# Designing a nanobody against acyl carrier protein

The target is a bacterial acyl carrier protein: MDNIREEIRQYILSQFLPGERSANLQDDTPLLTSGIVDSLGMLRMIGFIEQRFVIEVDAHDATVDNFERIQDIAVFIESKRATRK

The starting nanobody, numbered sequentially along its chain like the target: QVQLVESGGGLVQAGGSLRLSCVVSGSISGIYINGWYRQAPGKQRELVAAIMSRGLTLYVDSVKGRFTISKDNAKKTVYLQMNSLKPEDTADYFCNLMMLGEFAIDVWGQGTQVTVSS

Folding the sequences together gives this model.
């Protein structure tokens, strides 16, 4: 089983929070509403997710509900993997 | 090497339209974001619109409903259709290509001037 949450955490730390301690980024830390990930950053993150986890993120998927927290992103990725056929 | 060449700028009256073109030459692999940015005199360069390789788009609030970013993969060209132009849209417009990988790599065009007169 992939460690989806840890891979997303490491991506966010390296791309949006350089020099930040990993303990300060929790699975429930707000990403979009906090400003940690801005709109262009969200597109960059979607690109990473599509490539790493081999899923497609459509325009209607790119919502605050799906991308606000690491835990939300992980649930979304699992949902897309479950419906991929 | 990837190169970007913009065209389509010019002088236009308020309420008018222009279409900017950005021809992309060279080899692109993987996932990328094409963007249009603008810089008015004395201001910082700001994002206007972006489009991912799969077609997801982003617009800043000030241009939503007026500007449309699109691409033609056969012509390797990215467009910015600008409708209902306002004097505050006056700026140098720059095409950008951001290639996504372990390190994000930006390529910029030389820019095309858009002047909107009242």
């Amino acid at each position: 089983m992939d460690n989806i949450r840890e891979e997303i955490r490491q991506y966010i730390l390296s791309q949006f929070l350089p020099g930040e301690r990993s303990a300060n980024l929790q699975d429930d830390t707000p990403l979009l509403t906090s400003g940690i990930v801005d709109s262009l950053g969200m597109l960059r993150m979607i690109g990473f997710i599509e490539q790493r986890f081999v899923i497609e993120v459509d325009a209607h998927d790119a919502t605050v509900d799906n991308f606000e927290r690491i835990q939300d992103i992980a649930v979304f990725i699992e949902s897309k993997r479950a419906t991929r056929k | 090497q990837v190169q970007l060449v913009e065209s389509g700028g010019g002088l236009v009256q308020a309420g008018g339209s222009l279409r900017l073109s950005c021809v992309v030459s060279g080899s692109i692999s993987g996932i990328y974001i094409n963007g249009w940015y603008r810089q008015a005199p004395g201001k910082q360069r700001e994002l206007v619109a972006a489009i991912m390789s799969r077609g997801l788009t982003l617009y800043v609030d000030s241009v939503k409903g007026r500007f449309t970013i699109s691409k033609d993969n056969a012509k390797k060209t990215v467009y910015l259709q600008m409708n209902s132009l306002k004097p505050e849209d006056t700026a140098d417009y720059f095409c950008n290509l951001m290639m996504l990988g372990e390190f994000a790599i930006d390529v910029w065009g030389q820019g095309t001037q858009v002047t909107v007169s009242s």

All structures and outcomes here come from computation, and none is an experimental measurement.

## 1. L56P

With L56P, in the nanobody's CDR2 loop, predicted affinity falls. Leu56 rests against the target's Leu43, Ile46 and Ala59, a hydrophobic patch well suited to leucine, while the mutant cannot be placed reliably on the target. Proline has less reach and constrains the backbone, and either could explain the loss. Leu56 stays.

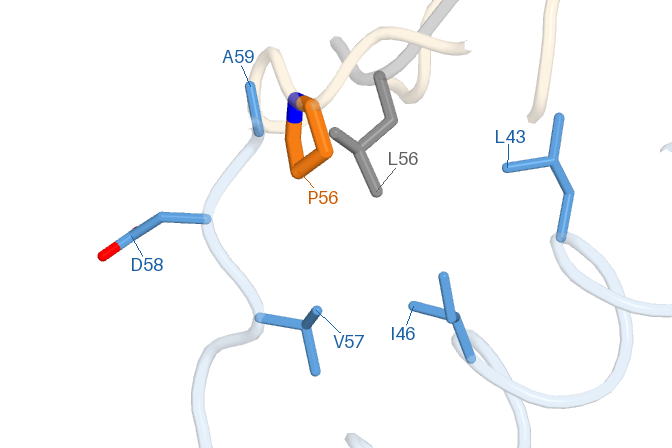
L56P beside the target's Leu43, Ile46 and Ala59, with the old side chain in gray, the new one in orange and target residues in blue. Here and below, any dashes link polar atoms that lie close in one sampled model; the discussion ignores those that don't recur across predictions.

## 2. L58N

L58N, also in CDR2, gives a predicted loss. The binder's Leu58 covers Ser39, Leu40 and Leu43 on a target helix, and with asparagine the binding mode becomes uncertain. The two side chains are similar in size, so the likely problem is a polar amide facing leucines that cannot hydrogen-bond with it. The starting design remains the best so far.

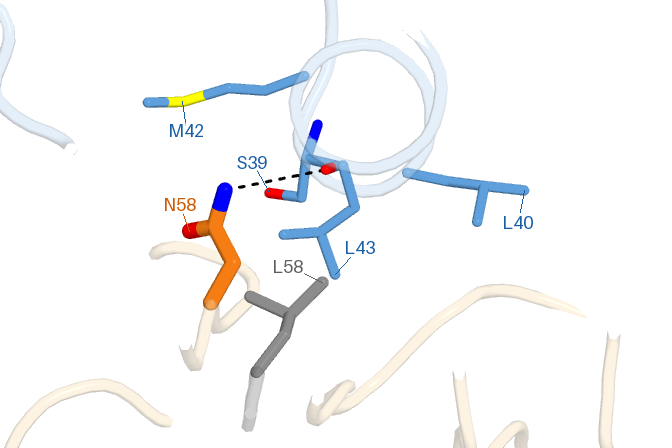
L58N with the target's Ser39, Leu40 and Leu43.

## 3. M52L

Predicted affinity rises with M52L in CDR2. Met52 touches the target's Leu43 and Ile46, whereas Leu52 touches Leu43 and Gly47. Nearby, the binder's Ile33 loses contact with target Leu40, and its Leu58 with target Leu43. These shifts do not obviously explain a gain, though leucine is less flexible than methionine and may give up less freedom on binding. M52L is carried forward.

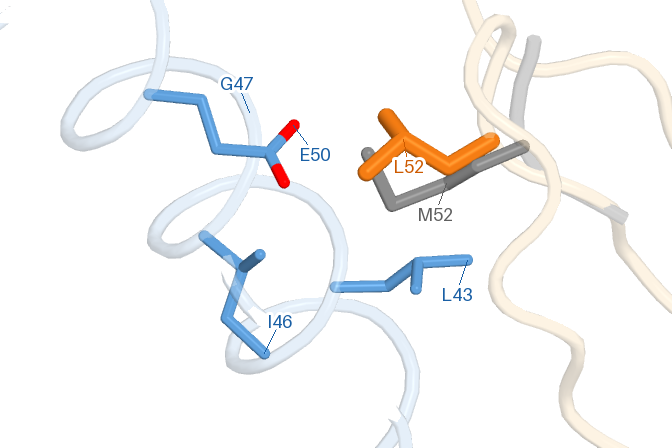
M52L near the target's Leu43, Ile46 and Gly47.

## 4. I31T, I33L, L58P

Combining I31T and I33L in CDR1 with L58P makes the design rank far worse. In the best design so far, Ile31 meets the target's Gly47 and Gln51, Ile33 meets Leu43 and Arg44, and Leu58 meets Ser39 and Leu40. The mutant has no dependable placement. Threonine adds polarity, leucine moves a branch point and proline removes a backbone hydrogen-bond donor, so there are several suspects. None is kept.

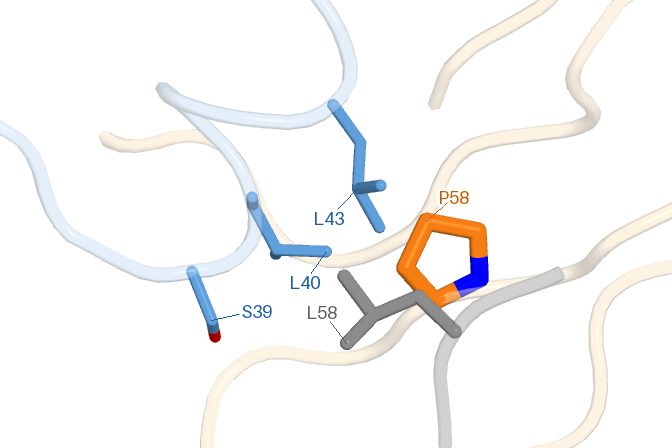
L58P next to the target's Ser39, Leu40 and Leu43.

## 5. L52T, L58K, L100F

A large predicted loss follows L52T and L58K together with L100F in CDR3. The binder's Leu52 lies against target Leu43 and Gly47, Leu58 against Ser39 and Leu40, and Leu100 against Arg44 and Gly47. How the mutant would sit is unclear. Putting a hydroxyl and a charge beside the target's leucines is plausibly costly, and the effect of phenylalanine cannot be separated out. The M52L design stands.

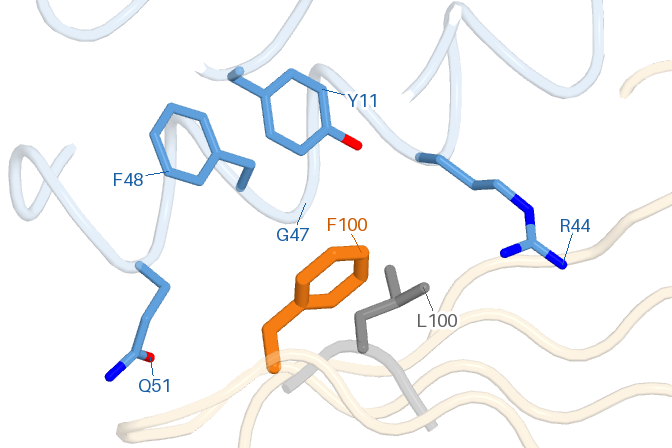
L100F among the target's Arg44, Gly47, Phe48 and Gln51.

## 6. I33L, L52H, L58Q

The mutant carrying I33L, L52H and L58Q ranks far worse. The original side chains together cover the target's Leu40, Leu43 and their neighbors, and no trustworthy arrangement emerges for the replacements. Histidine and glutamine bring polar groups to a greasy surface, which would fit the result with Asn58, although I33L may contribute too. All three are dropped.

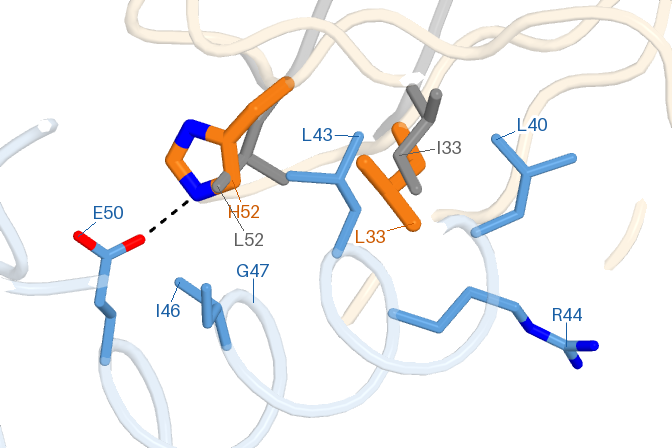
L52H and I33L facing the target's Leu40, Leu43, Arg44 and Gly47.

## 7. I31F, L58F, M98L

Predicted affinity decreases sharply with I31F, L58F and the CDR3 mutation M98L. Ile31 sits by the target's Gly47 and Gln51, Leu58 by Ser39 and Leu40, and Met98 along Arg44. The mutant's position on the target is unresolved. Every replacement is hydrophobic, so that property alone is not enough, and the rigid rings may be too bulky. The best design so far is unchanged.

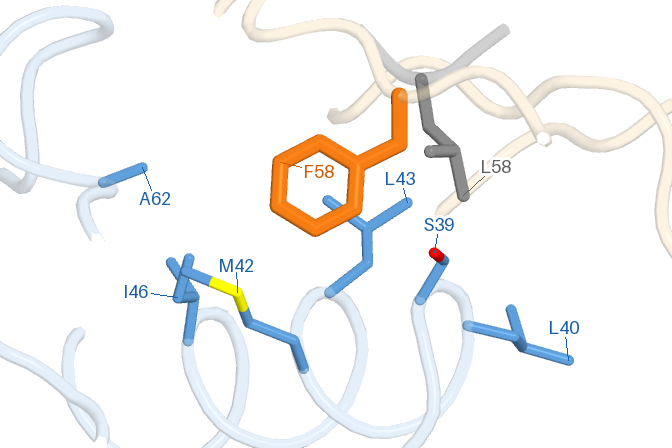
L58F beside the target's Ser39, Leu40 and Leu43.

## 8. L52S, L56Y, M98V

L52S, L56Y and M98V together bring a steep predicted loss. The binder's Leu52 and Leu56 share the target's Leu43, and Met98 contacts Arg44, but the mutant yields no convincing complex. Serine and valine may leave gaps while tyrosine crowds the patch around target Ile46 and Ala59. Their individual effects are unknown, and the set is discarded.

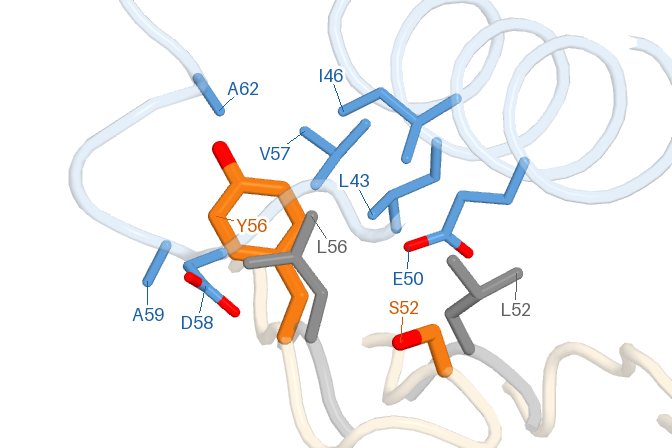
L56Y and L52S near the target's Leu43, Ile46 and Ala59.

## 9. I31V, I33F, R54I

With I31V, I33F and the CDR2 mutation R54I, the design ranks much worse. Ile31 adjoins the target's Gly47 and Gln51, Ile33 adjoins Leu43 and Arg44, and Arg54 leans on Glu50. The mutant's docking is too uncertain to read. Phenylalanine could crowd the helix, and isoleucine is a poor chemical partner for glutamate, but neither idea is tested alone. M52L is still the only mutation retained.

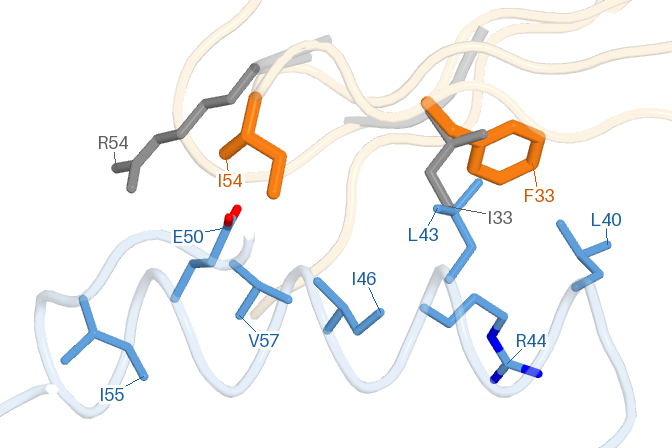
R54I and I33F, overlaid on the earlier design's pose, with the target's Leu43, Arg44 and Glu50.

## 10. L58I, M98E, L100F

Predicted affinity increases with L58I, M98E and L100F. Ile58 keeps the contacts with target Ser39 and Leu40 and regains Leu43. Glu98 lies along the target's Arg44 as methionine did, and its negative charge adds a salt bridge. Phe100 retains Arg44 and Gly47 while extending to Phe48 and Gln51, plausibly because glycine leaves room for a flat ring. The binder's Leu52 also picks up target Ile46.

Any of these could drive the gain. Phe100 was also in mutant 5, which shows how a mutation can appear in both a losing and a winning combination. All three are carried forward.

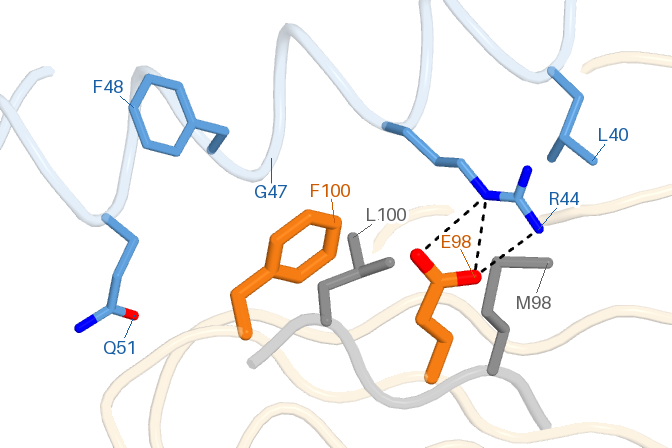
L100F and M98E with the target's Arg44, Gly47, Phe48 and Gln51.

## 11. G30S, R54E, I58W

G30S in CDR1, combined with R54E and I58W, produces a predicted loss. Binder position 30 only grazes the target's Gln51, before and after. In the best design so far, Arg54 forms salt bridges with target Glu50, Glu56 and Asp58; Glu54 loses them and puts a negative charge close to Glu50. Trp58 gains a hydrogen bond to target Ser39 and still touches Leu40, but gives up Leu43. Charge repulsion and poorer coverage of Leu43 are both reasonable explanations. Nothing is kept.

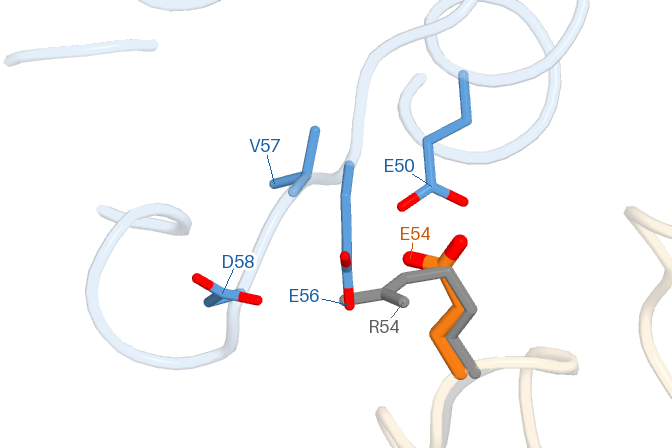
R54E near the target's Glu50, Glu56 and Asp58.

## 12. I51D, E98V, F100R

Predicted affinity falls steeply for I51D in CDR2 with E98V and F100R, and the mutant has no well-defined binding mode. Valine cannot make Glu98's salt bridge to target Arg44, and arginine replaces the Phe100 ring with a positive charge beside that same residue. The binder's Ile51 only brushes target Leu43, so aspartate there might matter more to the nanobody's own fold. Mutant 10 remains the best design so far.

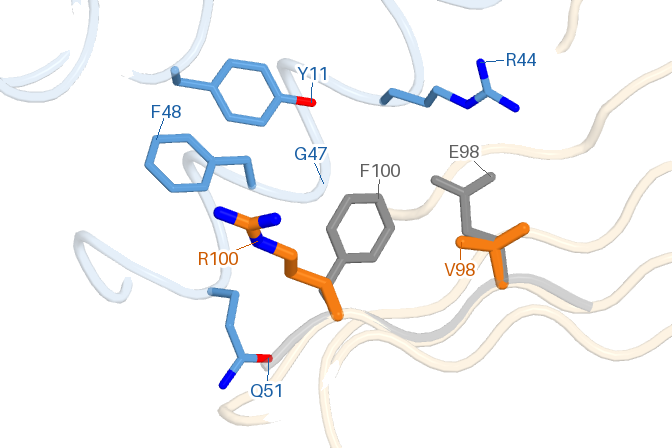
F100R and E98V, superimposed on the earlier design's pose, beside the target's Arg44, Gly47 and Phe48.

## 13. I33P

On its own, I33P ranks far worse. Ile33 nestles against the target's Leu43 and Arg44, and with proline the complex can no longer be modelled with confidence. Lost hydrophobic contact or a distorted CDR1 backbone could be responsible. Leucine and phenylalanine here also appeared only in losing combinations, which hints at a need for isoleucine's shape without proving it. Ile33 stays.

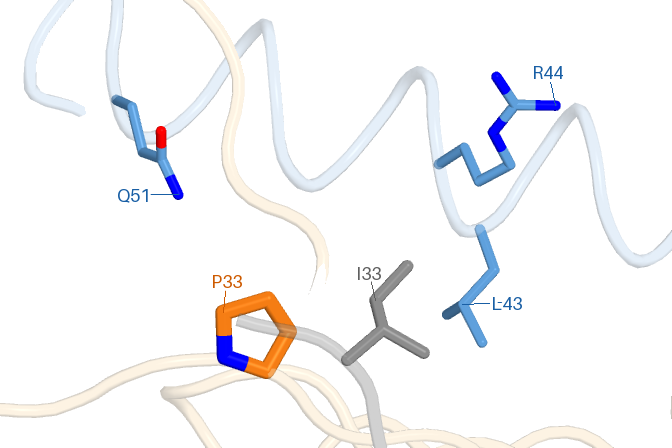
I33P next to the target's Leu43 and Arg44.

## 14. I31V

I31V delivers a predicted gain. Like Ile31 in the best design so far, Val31 contacts the target's Gly47, Glu50 and Gln51 and makes a backbone hydrogen bond to Gln51. The contacts therefore leave the gain unexplained, though a smaller branched side chain may fit more easily against the helix. It also suggests that the trouble in mutant 9 came from I33F or R54I. Val31 is adopted.

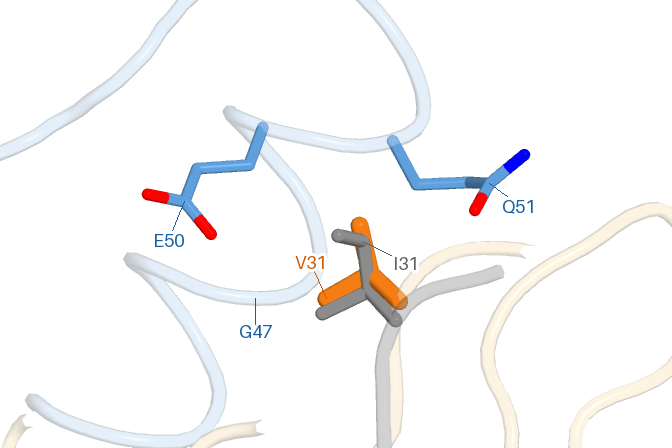
I31V beside the target's Gly47, Glu50 and Gln51.

## 15. L56I

L56I leaves predicted affinity about the same. Leu56 now touches the target's Leu43 and Ala59, and Ile56 keeps both while adding Ile46 and the loop residues Val57 and Asp58. Either aliphatic shape appears to suit this patch, and touching more residues does not by itself improve a design. Leu56 is retained.

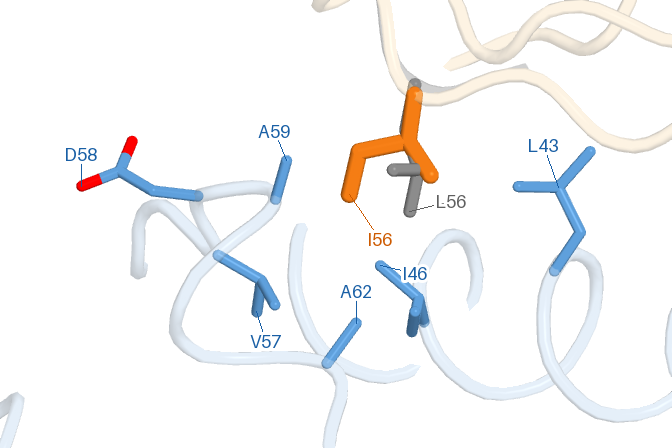
L56I among the target's Leu43, Ile46, Val57, Asp58 and Ala59.

## 16. G30S, R54G, L56I

Together, G30S, R54G and L56I rank better. Ile56 again spreads from the target's Leu43 and Ala59 to Ile46, Val57 and Asp58. Ser30 loses glycine's light touch on target Gln51, and the binder's Val31 loses its backbone hydrogen bond there. Gly54 makes no lasting contact, giving up arginine's salt bridges to Glu50, Glu56 and Asp58 and its hydrogen bond to the backbone of Val57.

The contacts do not readily account for the gain, especially as L56I alone was neutral. Exposed salt bridges often contribute little, and glycine may let CDR2 settle more comfortably without the repulsion Glu54 introduced, but Ser30 could also play a part. All three mutations are kept.

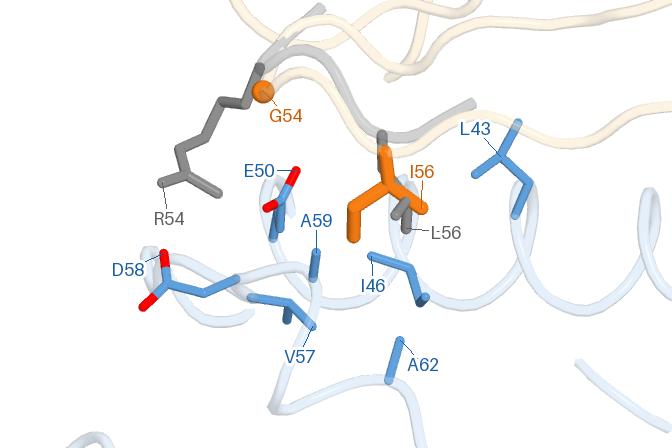
L56I and R54G with the target's Leu43, Ile46, Glu50, Val57 and Asp58.

## What this target wants from a binder

Mutant 16 is the best design overall. It carries G30S, I31V, M52L, R54G, L56I, L58I, M98E and L100F, ranks far better than the start, and has a confidently predicted interface.

Its sequence is: QVQLVESGGGLVQAGGSLRLSCVVSGSISSVYINGWYRQAPGKQRELVAAILSGGITIYVDSVKGRFTISKDNAKKTVYLQMNSLKPEDTADYFCNLEMFGEFAIDVWGQGTQVTVSS

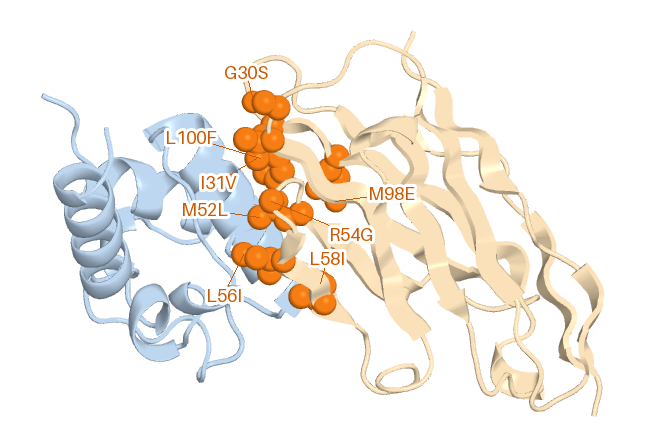
The final complex, with the target in pale blue, the binder in pale orange and the side chains that differ from the start as orange spheres.

The predictions favor medium-sized aliphatic side chains around the target's Leu43. The binder's Ile33, Leu52, Ile56 and Ile58 all converge on it, with Leu52 and Ile56 also covering Ile46, and Ile58 and framework Leu47 covering Leu40. Position 56 takes leucine or isoleucine.

Further along the helix, they favor a compact valine at binder position 31, against target Gly47, Glu50 and Gln51. In CDR3, the favored pairing is an acidic Glu98 opposite target Arg44 and an aromatic Phe100 reaching across Gly47 to Phe48, although these were only gained together with Ile58. Position 54 needs no salt bridge, since the best design has glycine there.

The predictions disfavor proline at binder positions 33 and 56, and asparagine at 58. With less certainty, because the evidence comes from combined mutations, they also argue against polar residues at 52, bulky rings at 31, 33, 56 and 58, a negative charge facing the target's Glu50, and a positive charge beside its Arg44.